User: What surface does this nanobody cover on its target, a bacterial DUF3782 domain-containing protein?

Target: MATTSEDVWRLLAELATAQAELTAAQKETDKQLKETDLLLKEVSQQQKENAQQIKETDRQQKKTDKQLKELGQQIGGLGAKFGSFTEGLALPSMETILRQRFGMEVVSPSVRVSKNGQHLEIDVLAYTNGELNTAYIVEVKSHAREESITQLKSILQRFRRFFSEHKDKKLYGILAAVDLSPELREKILQEGLYVARIHDQVFELDIPDNFQPQPY

Starting nanobody: QVQLQESGGGLVAAGGSLRLSCAASGNSISRYGVGWYRQAPGKERELVASINGEGSTNYADSVKGRFTISRDNAKNTVYLAMASLKPEDTAVYYCAALRGGGAVPTKDGERFYDYWGQGTQVTVSS

Computed backbone of the complex, before any changes:
């Protein structure tokens, strides 16, 4: 190979250019690593803040649960001392409706029955024998929801399995609620179930003129 | 909403018969339980007879065997056929309708009736 001074200087210039390009690429890589490190620190800080927020949310949830428990104890304590206005007036008013409006001879609150390891609970069971031969199942809810309809229908469908002595009775359902949306009221009525609402601290039937109850 | 109009009252001799009619307008009477009440002067209103949407009937003891309640849905009318009338049956007779059938109210169930007629006078002379 011919080695001239021009060839050496050209090669040295090319090497110097390549070294400059490598140095620039290394600086860009270092810059990206520093930016990545800053981002990792920000993510770590955000994770700490998120953990702190989770702890504060848990603390607030516990405080809310305690407040709800205390309120429930205060309401229960008032009920024990003075008789709950809802329980003291509302349950007797439901019995009056069952006896006087519907002609029921037997009214049994808090019915619990067990058969073959299965359980049925009924808030109020009312019935009469003889020619009318009819039963009513009442479920009382503080806040009625769509699940309340499903629960009452399930009780109605299971009733005869637990009470074979009533298997030939006409069977109707009443959903009695303290809090009930207008939309849910319409759904209950569409299922052929009676609706009872609280007015002046007693239950009253809340049904339209065209309501037709469905036997179950 | 249903409006009720009683008719068929009047003066009749003891042992006679009358048929009261309760004509409904504004809605089908078949949607309601219907009761006949009466009020004699100076007395509280009392249940005489009732019929629910399914046709089950109930009668006060004082009229059992003498009075018959019936329904004619084609004429939108409920009847009270009264036989063997006594002076004690003298009263204003009211028809009342109850939404959400299925049961017949007891004698203490007057307050549950939603709609009332104007009344018709029945007078039974001795």
């Amino acid at each position: 190979m011919a080695t001239t001074s021009e060839d050496v200087w050209r090669l040295l210039a090319e090497l110097a250019t390549a070294q400059a390009e490598l140095t620039a690429a290394q600086k860009e890589t270092d810059k990206q690593l520093k930016e990545t490190d800053l981002l990792l620190k920000e993510v770590s800080q955000q994770q700490k803040e998120n953990a702190q927020q989770i702890k504060e949310t848990d603390r607030q949830q516990k405080k809310t649960d305690k407040q709800l428990k205390e309120l429930g104890q205060q309401i229960g304590g008032l009920g024990a001392k003075f008789g709950s206005f809802t329980e003291g007036l509302a349950l007797p008013s439901m019995e009056t409706i069952l006896r006087q409006r519907f002609g029921m001879e037997v009214v049994s609150p808090s019915v619990r029955v067990s058969k073959n390891g299965q359980h049925l609970e009924i808030d109020v069971l009312a019935y009469t024998n003889g020619e009318l031969n009819t039963a009513y199942i009442v479920e009382v809810k503080s806040h009625a929801r769509e699940e309340s309809i499903t629960q009452l229908k399930s009780i109605l469908q299971r009733f005869r399995r637990f009470f074979s002595e009533h298997k030939d009775k006409k069977l109707y359902g009443i959903l009695a609620a303290v809090d009930l949306s207008p939309e849910l009221r319409e759904k209950i009525l569409q299922e052929g179930l009676y609706v009872a609402r609280i007015h002046d601290q007693v239950f009253e039937l809340d049904i339209p003129d065209n309501f037709q109850p469905q036997p179950y | 909403q249903v409006q009720l109009q009683e008719s068929g009252g009047g003066l009749v001799a003891a042992g006679g018969s009358l048929r009261l009619s309760c004509a409904a307008s504004g809605n089908s009477i078949s949607r309601y339980g219907v009761g006949w009440y009466r009020q004699a002067p100076g007395k509280e209103r009392e249940l005489v007879a009732s019929i629910n949407g399914e046709g089950s009937t109930n009668y006060a003891d004082s009229v059992k065997g003498r009075f018959t309640i019936s329904r004619d849905n084609a004429k939108n009318t409920v009847y009270l056929a009264m036989a063997s009338l006594k002076p004690e049956d003298t009263a204003v007779y009211y028809c009342a309708a109850l939404r959400g059938g299925g049961a017949v109210p007891t004698k203490d169930g007057e307050r549950f009736y939603d709609y009332w007629g104007q009344g018709t006078q029945v007078t039974v002379s001795s």

Model: It covers a helix end around target Gln100 and Arg101, neighbouring strand residues, and a loop carrying target Asp209. CDR3 supplies most of the contacts. Structures and outcomes here are computed rather than measured, so they may be mistaken. Numbering runs sequentially along each chain, not by an antibody scheme.

User: What does Arg111Tyr in CDR3 do?

Model: It underperforms the start badly in silico. Arginine only grazes target Thr96 and Gln100, yet with tyrosine the nanobody has no reliable placement. A rigid ring may fit poorly here. The start remains the working design.

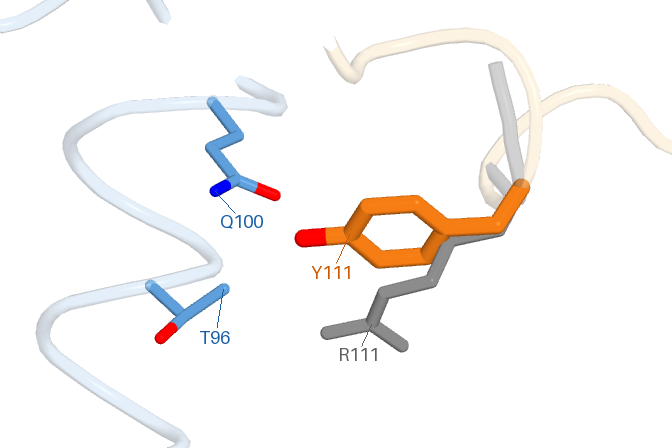
Arg111Tyr overlaid on the earlier pose, with the old side chain gray, the new one orange, and target Thr96 and Gln100 blue. Each close-up shows one of several predicted models, with close polar atoms joined by dashes; some don't hold up in repeat predictions, and the text doesn't count them.

User: And Arg31Asn in CDR1?

Model: This outperforms the working design in silico and is kept. Arginine rests against target Asn210, whereas asparagine hydrogen-bonds to target Gln212. A short amide seems to suit this polar loop.

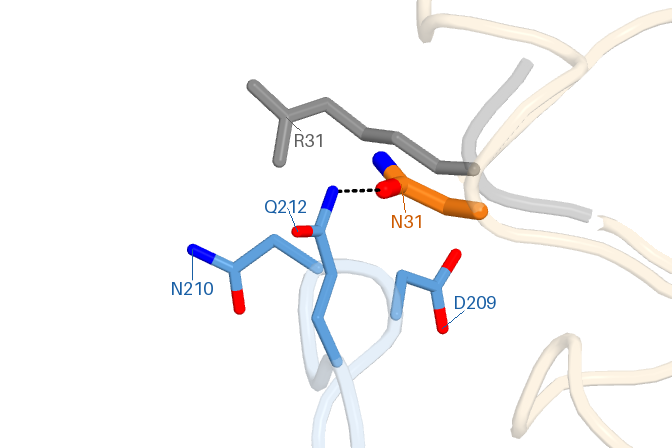
Arg31Asn with target Asp209, Asn210 and Gln212.

User: What about Gly102Asn in CDR3?

Model: It also outperforms in silico and carries forward. Glycine hardly reaches target Tyr136 and Tyr194. Asparagine hydrogen-bonds to both and lies against target Tyr172, Tyr194 and Pro213. That apparently outweighs two losses: binder Arg99's salt bridge to target Asp209, and binder Ala103's packing against target Arg101.

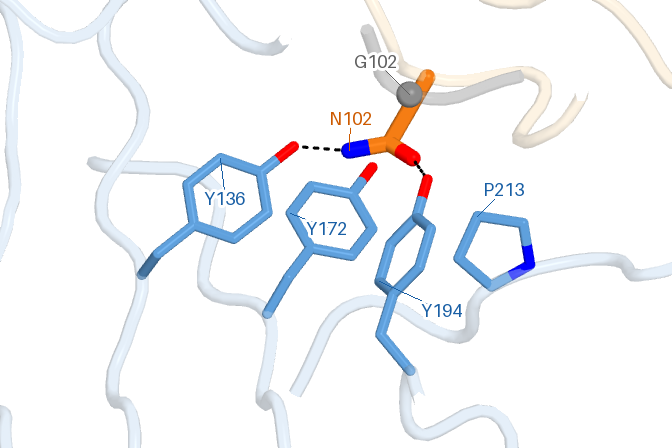
Gly102Asn with target Tyr136, Tyr172, Tyr194 and Pro213.

User: How does Asn102Tyr fare?

Model: It underperforms by a wide margin in silico, so asparagine stays. The hydrogen-bonded arrangement among the target tyrosines gives way to an uncertain binding mode, perhaps because the ring is too large for the space.

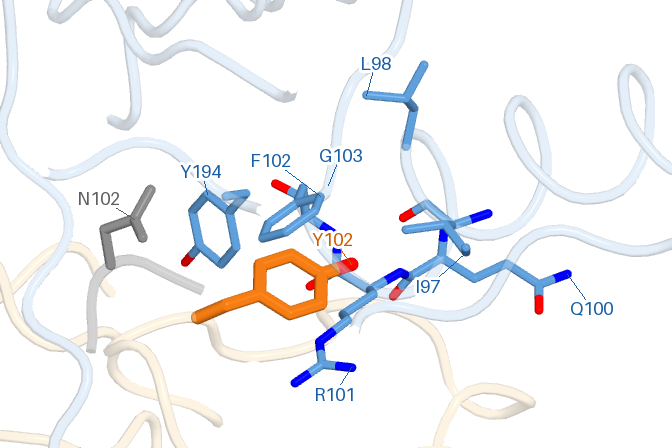
Asn102Tyr overlaid on the earlier pose, with target residues including Arg101, Phe102 and Tyr194.

User: And Gly109Lys in CDR3?

Model: This substitution underperforms in silico and is dropped. Glycine brushes target Gln100, while lysine finds no lasting partner. Binder Val104 and Thr106 gain hydrogen bonds to the target backbone, but binder Phe112 loses its packing against target Arg101. The loop may depend on glycine's flexibility.

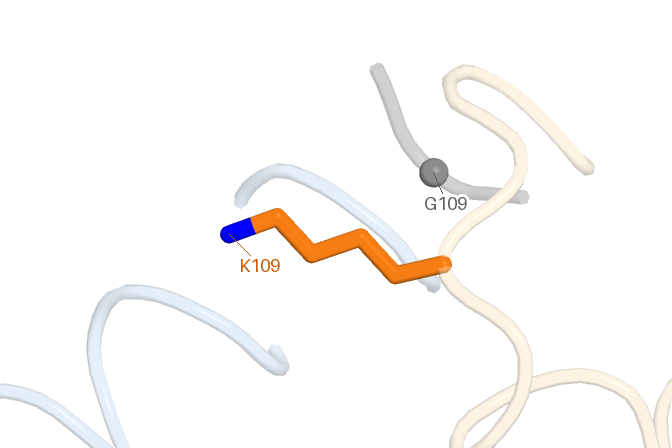
Gly109Lys, with no target residue near enough to draw.

User: What happens with Leu98Pro in CDR3?

Model: In silico it underperforms heavily, and leucine is retained. Leucine sits against target Arg101, which proline scarcely touches. Binder residues 100 to 102 gain hydrogen bonds through their backbone, but CDR1 loses contacts with target Asp209 and Asn210. Proline's constrained backbone plausibly reshapes the loop.

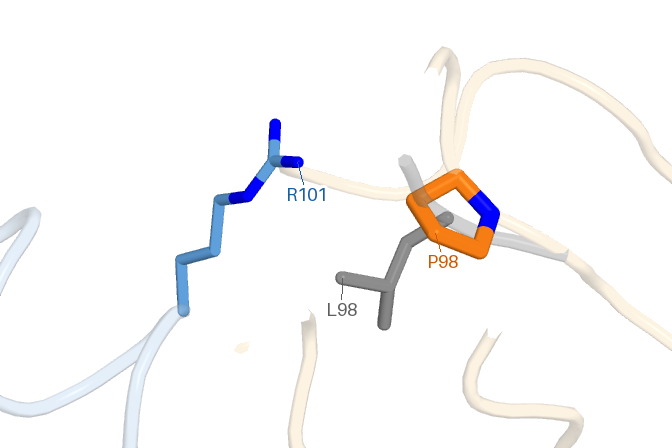
Leu98Pro with target Arg101.

User: And Thr106Trp, further along CDR3?

Model: It greatly underperforms in silico and is discarded. Threonine shares a backbone-to-backbone hydrogen bond with target Gln100. Tryptophan instead leans on target Gly103, the nanobody shifts, and binder Ala103 comes away from target Phe102. The bulky ring probably disturbs the close approach of the two backbones.

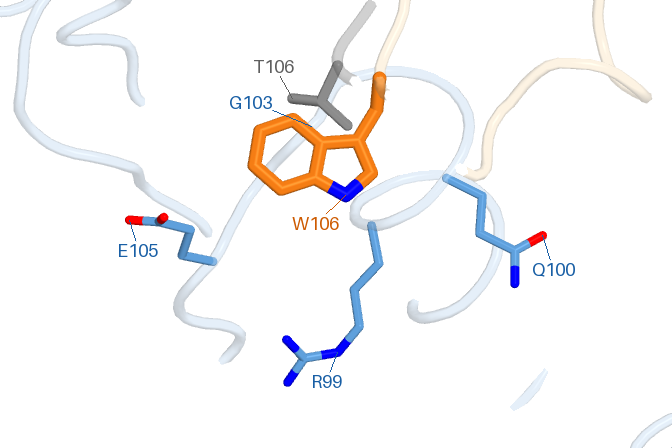
Thr106Trp with target Arg99, Gln100, Gly103 and Glu105.

User: What does Ser56Tyr in CDR2 do?

Model: It outperforms in silico and joins the working design. Serine just reaches target Leu132, while tyrosine packs against both Glu131 and Leu132. Binder Val104 also gains a backbone hydrogen bond with target Arg101. The ring likely covers loop surface that serine leaves exposed.

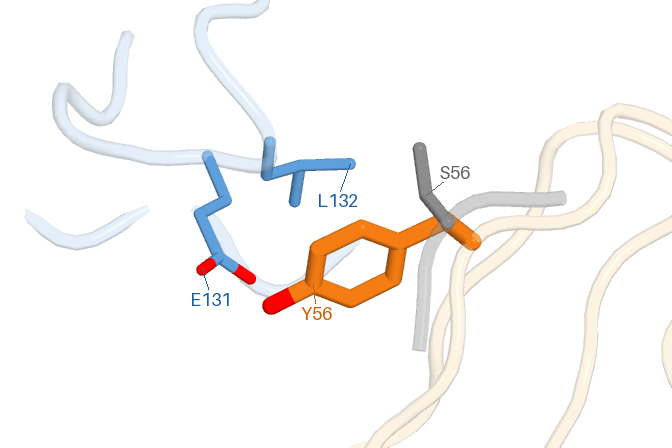
Ser56Tyr with target Glu131 and Leu132.

User: How about Arg111Lys?

Model: It comes out about level in silico and is not adopted in this trial. Lysine replaces arginine's glancing contacts with a hydrogen bond to target Gln100. Such a bond may add little when water competes for the same groups.

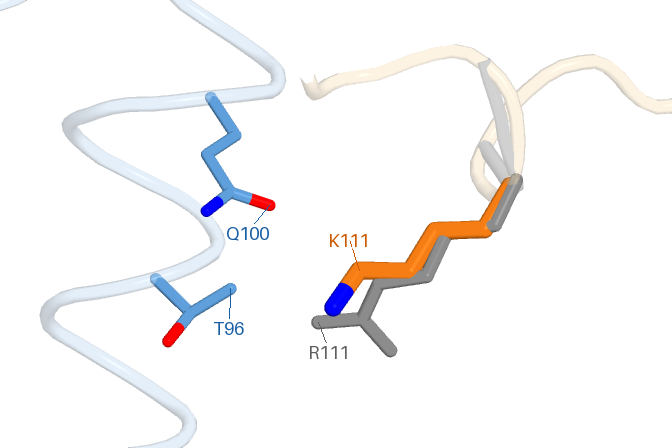
Arg111Lys with target Thr96 and Gln100.

User: And Asn27Glu in CDR1?

Model: The variant roughly matches the working design in silico, so asparagine remains. Asparagine skims target Asp209, whereas glutamate presses against it, bringing two negative charges together. Added contact and repulsion may cancel.

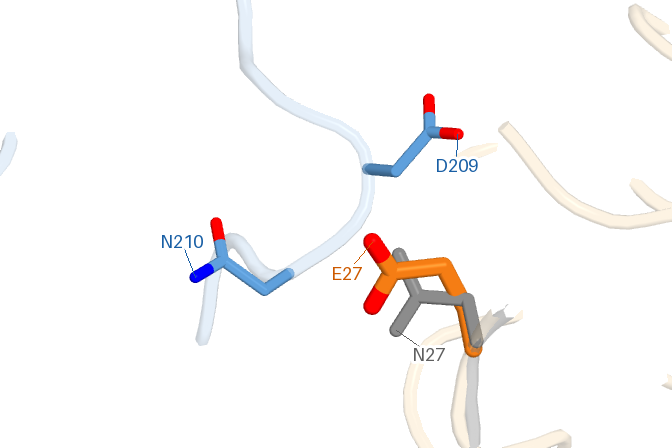
Asn27Glu with target Asp209 and Asn210.

User: What comes of Asn102Trp?

Model: It underperforms severely in silico and is set aside. No dependable pose replaces the one in which asparagine bonds to target Tyr136 and Tyr194. Together with the glycine and tyrosine results, this suggests room for a small polar group but not a large aromatic one.

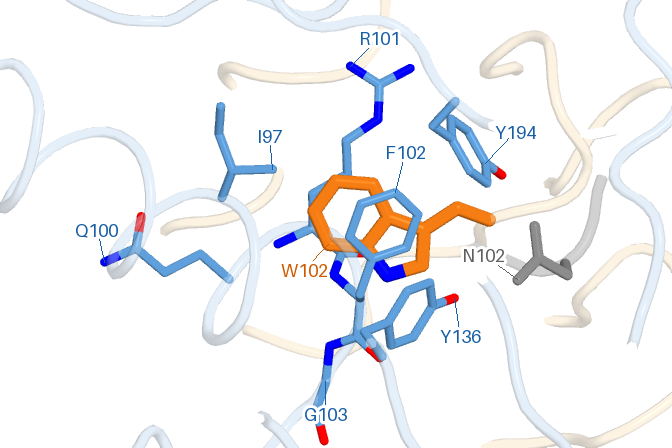
Asn102Trp overlaid on the earlier pose, with target residues including Phe102, Tyr136 and Tyr194.

User: And Arg111Gly?

Model: Performance in silico is about unchanged, and the working design stands. Glycine gives up the faint contacts with target Thr96 and Gln100 at no evident cost. The side chain appears dispensable, so tyrosine's problem is more likely its own ring than the missing arginine.

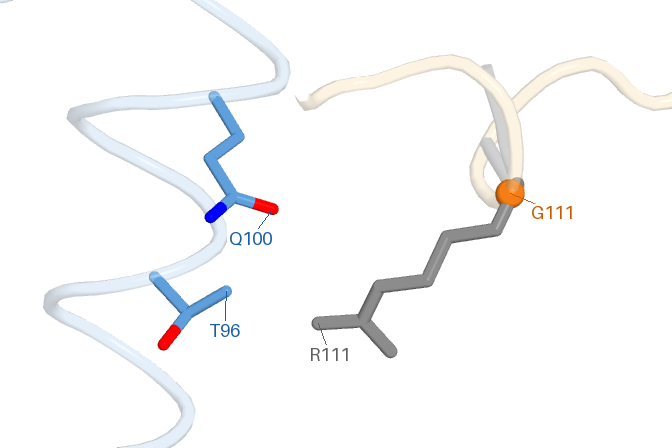
Arg111Gly with target Thr96 and Gln100.

User: What about Gly33Ala in CDR1 together with Lys107Glu and Arg111Lys in CDR3?

Model: The combination outperforms in silico, and all three are kept. Binder positions 33 and 107 have no persistent target contact before or after. Lys111 again hydrogen-bonds to target Gln100, but that substitution is neutral alone. The contacts do not explain the gain, and no single change can take the credit.

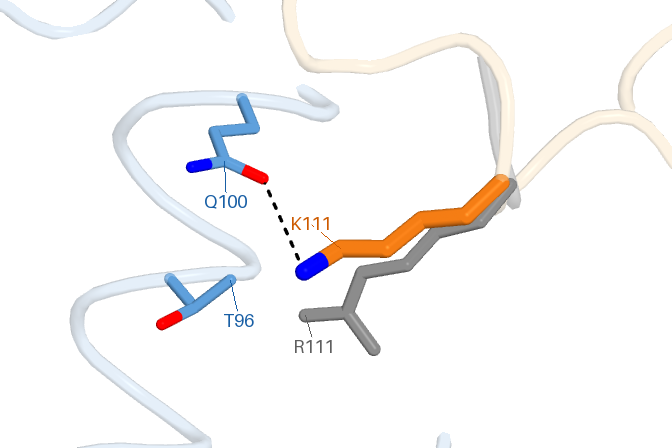
Arg111Lys with target Thr96 and Gln100.

User: How does Gly100Glu in CDR3 do?

Model: It underperforms sharply in silico, so glycine stays. Glycine lightly touches target Tyr194 and Ile207. Glutamate hydrogen-bonds to that tyrosine and packs against both, plus target Phe211 and Pro213. Binder Arg99 regains its salt bridge, but binder Asn102 switches a hydrogen bond from target Tyr136 to Tyr172, and binder Glu54 loses its bond to Tyr172. Burying a charge among largely nonpolar residues, and rearranging these bonds, may cost more than the new contacts return.

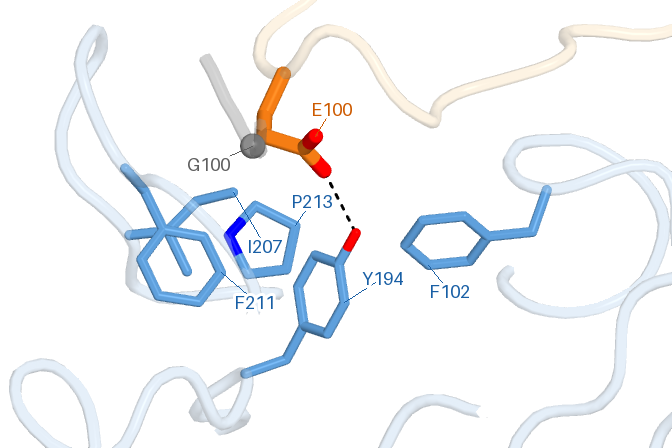
Gly100Glu with target Phe102, Tyr194, Ile207, Phe211 and Pro213.

User: And Arg99Asn, Gly109Asp and Tyr115Gln together in CDR3?

Model: This set underperforms markedly in silico and is not kept. Beforehand, binder Arg99 hydrogen-bonds to target Arg101 and Ile207, binder Tyr115 bonds to target Asp209, and binder Gly109 grazes target Gln100. Afterwards, the nanobody cannot be placed with confidence. Losing the arginine and tyrosine side chains is a plausible cause, but the three effects cannot be separated.

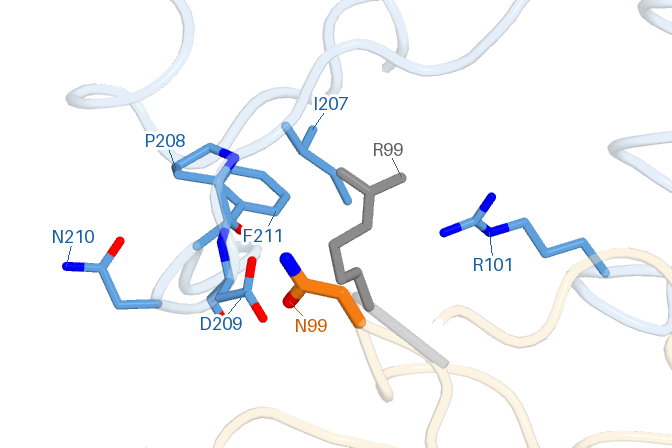
Arg99Asn overlaid on the earlier pose, with target residues including Arg101, Ile207 and Asp209.

User: Which design is best overall?

Model: The one carrying Arg31Asn, Gly33Ala, Ser56Tyr, Gly102Asn, Lys107Glu and Arg111Lys. It far outperforms the start in silico, and its interface is predicted with confidence.

Its sequence: QVQLQESGGGLVAAGGSLRLSCAASGNSISNYAVGWYRQAPGKERELVASINGEGYTNYADSVKGRFTISRDNAKNTVYLAMASLKPEDTAVYYCAALRGGNAVPTEDGEKFYDYWGQGTQVTVSS

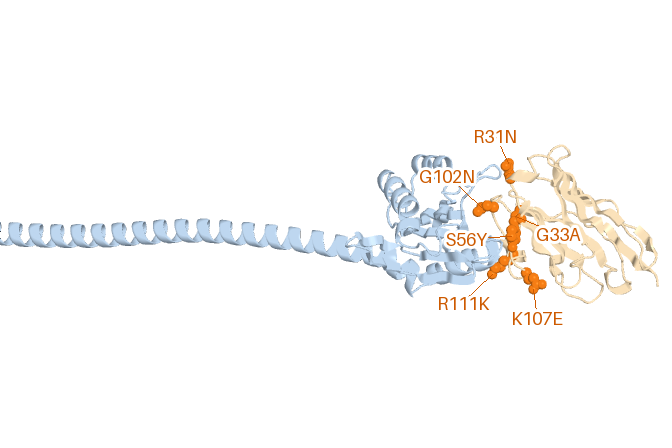
The whole final complex, with the target pale blue, the binder pale orange and the side chains that differ from the start as orange spheres.

User: What does this target want from a binder?

Model: The predictions favor a CDR3 that hugs the helix end. Binder Val104 and Thr106 pair with the target backbone, while hydrophobic binder Leu98 and Phe112 lie against target Arg101. At the target's Asp209 loop, they favor keeping binder Arg99 and the hydrogen-bonding Tyr32 and Tyr115, with a short amide at position 31. Binder position 102 does best with asparagine, which bonds to the target's tyrosines. In CDR2, an aromatic ring at 56 covers target Glu131 and Leu132, and acidic Glu54 pairs with target Lys170.

On the binder, the predictions disfavor large aromatics at 102, tryptophan at 106, tyrosine at 111, proline at 98, glutamate at 100 and lysine at 109. Extra contacts alone do not ensure better predicted binding, because a side chain's size and charge also have to suit its surroundings.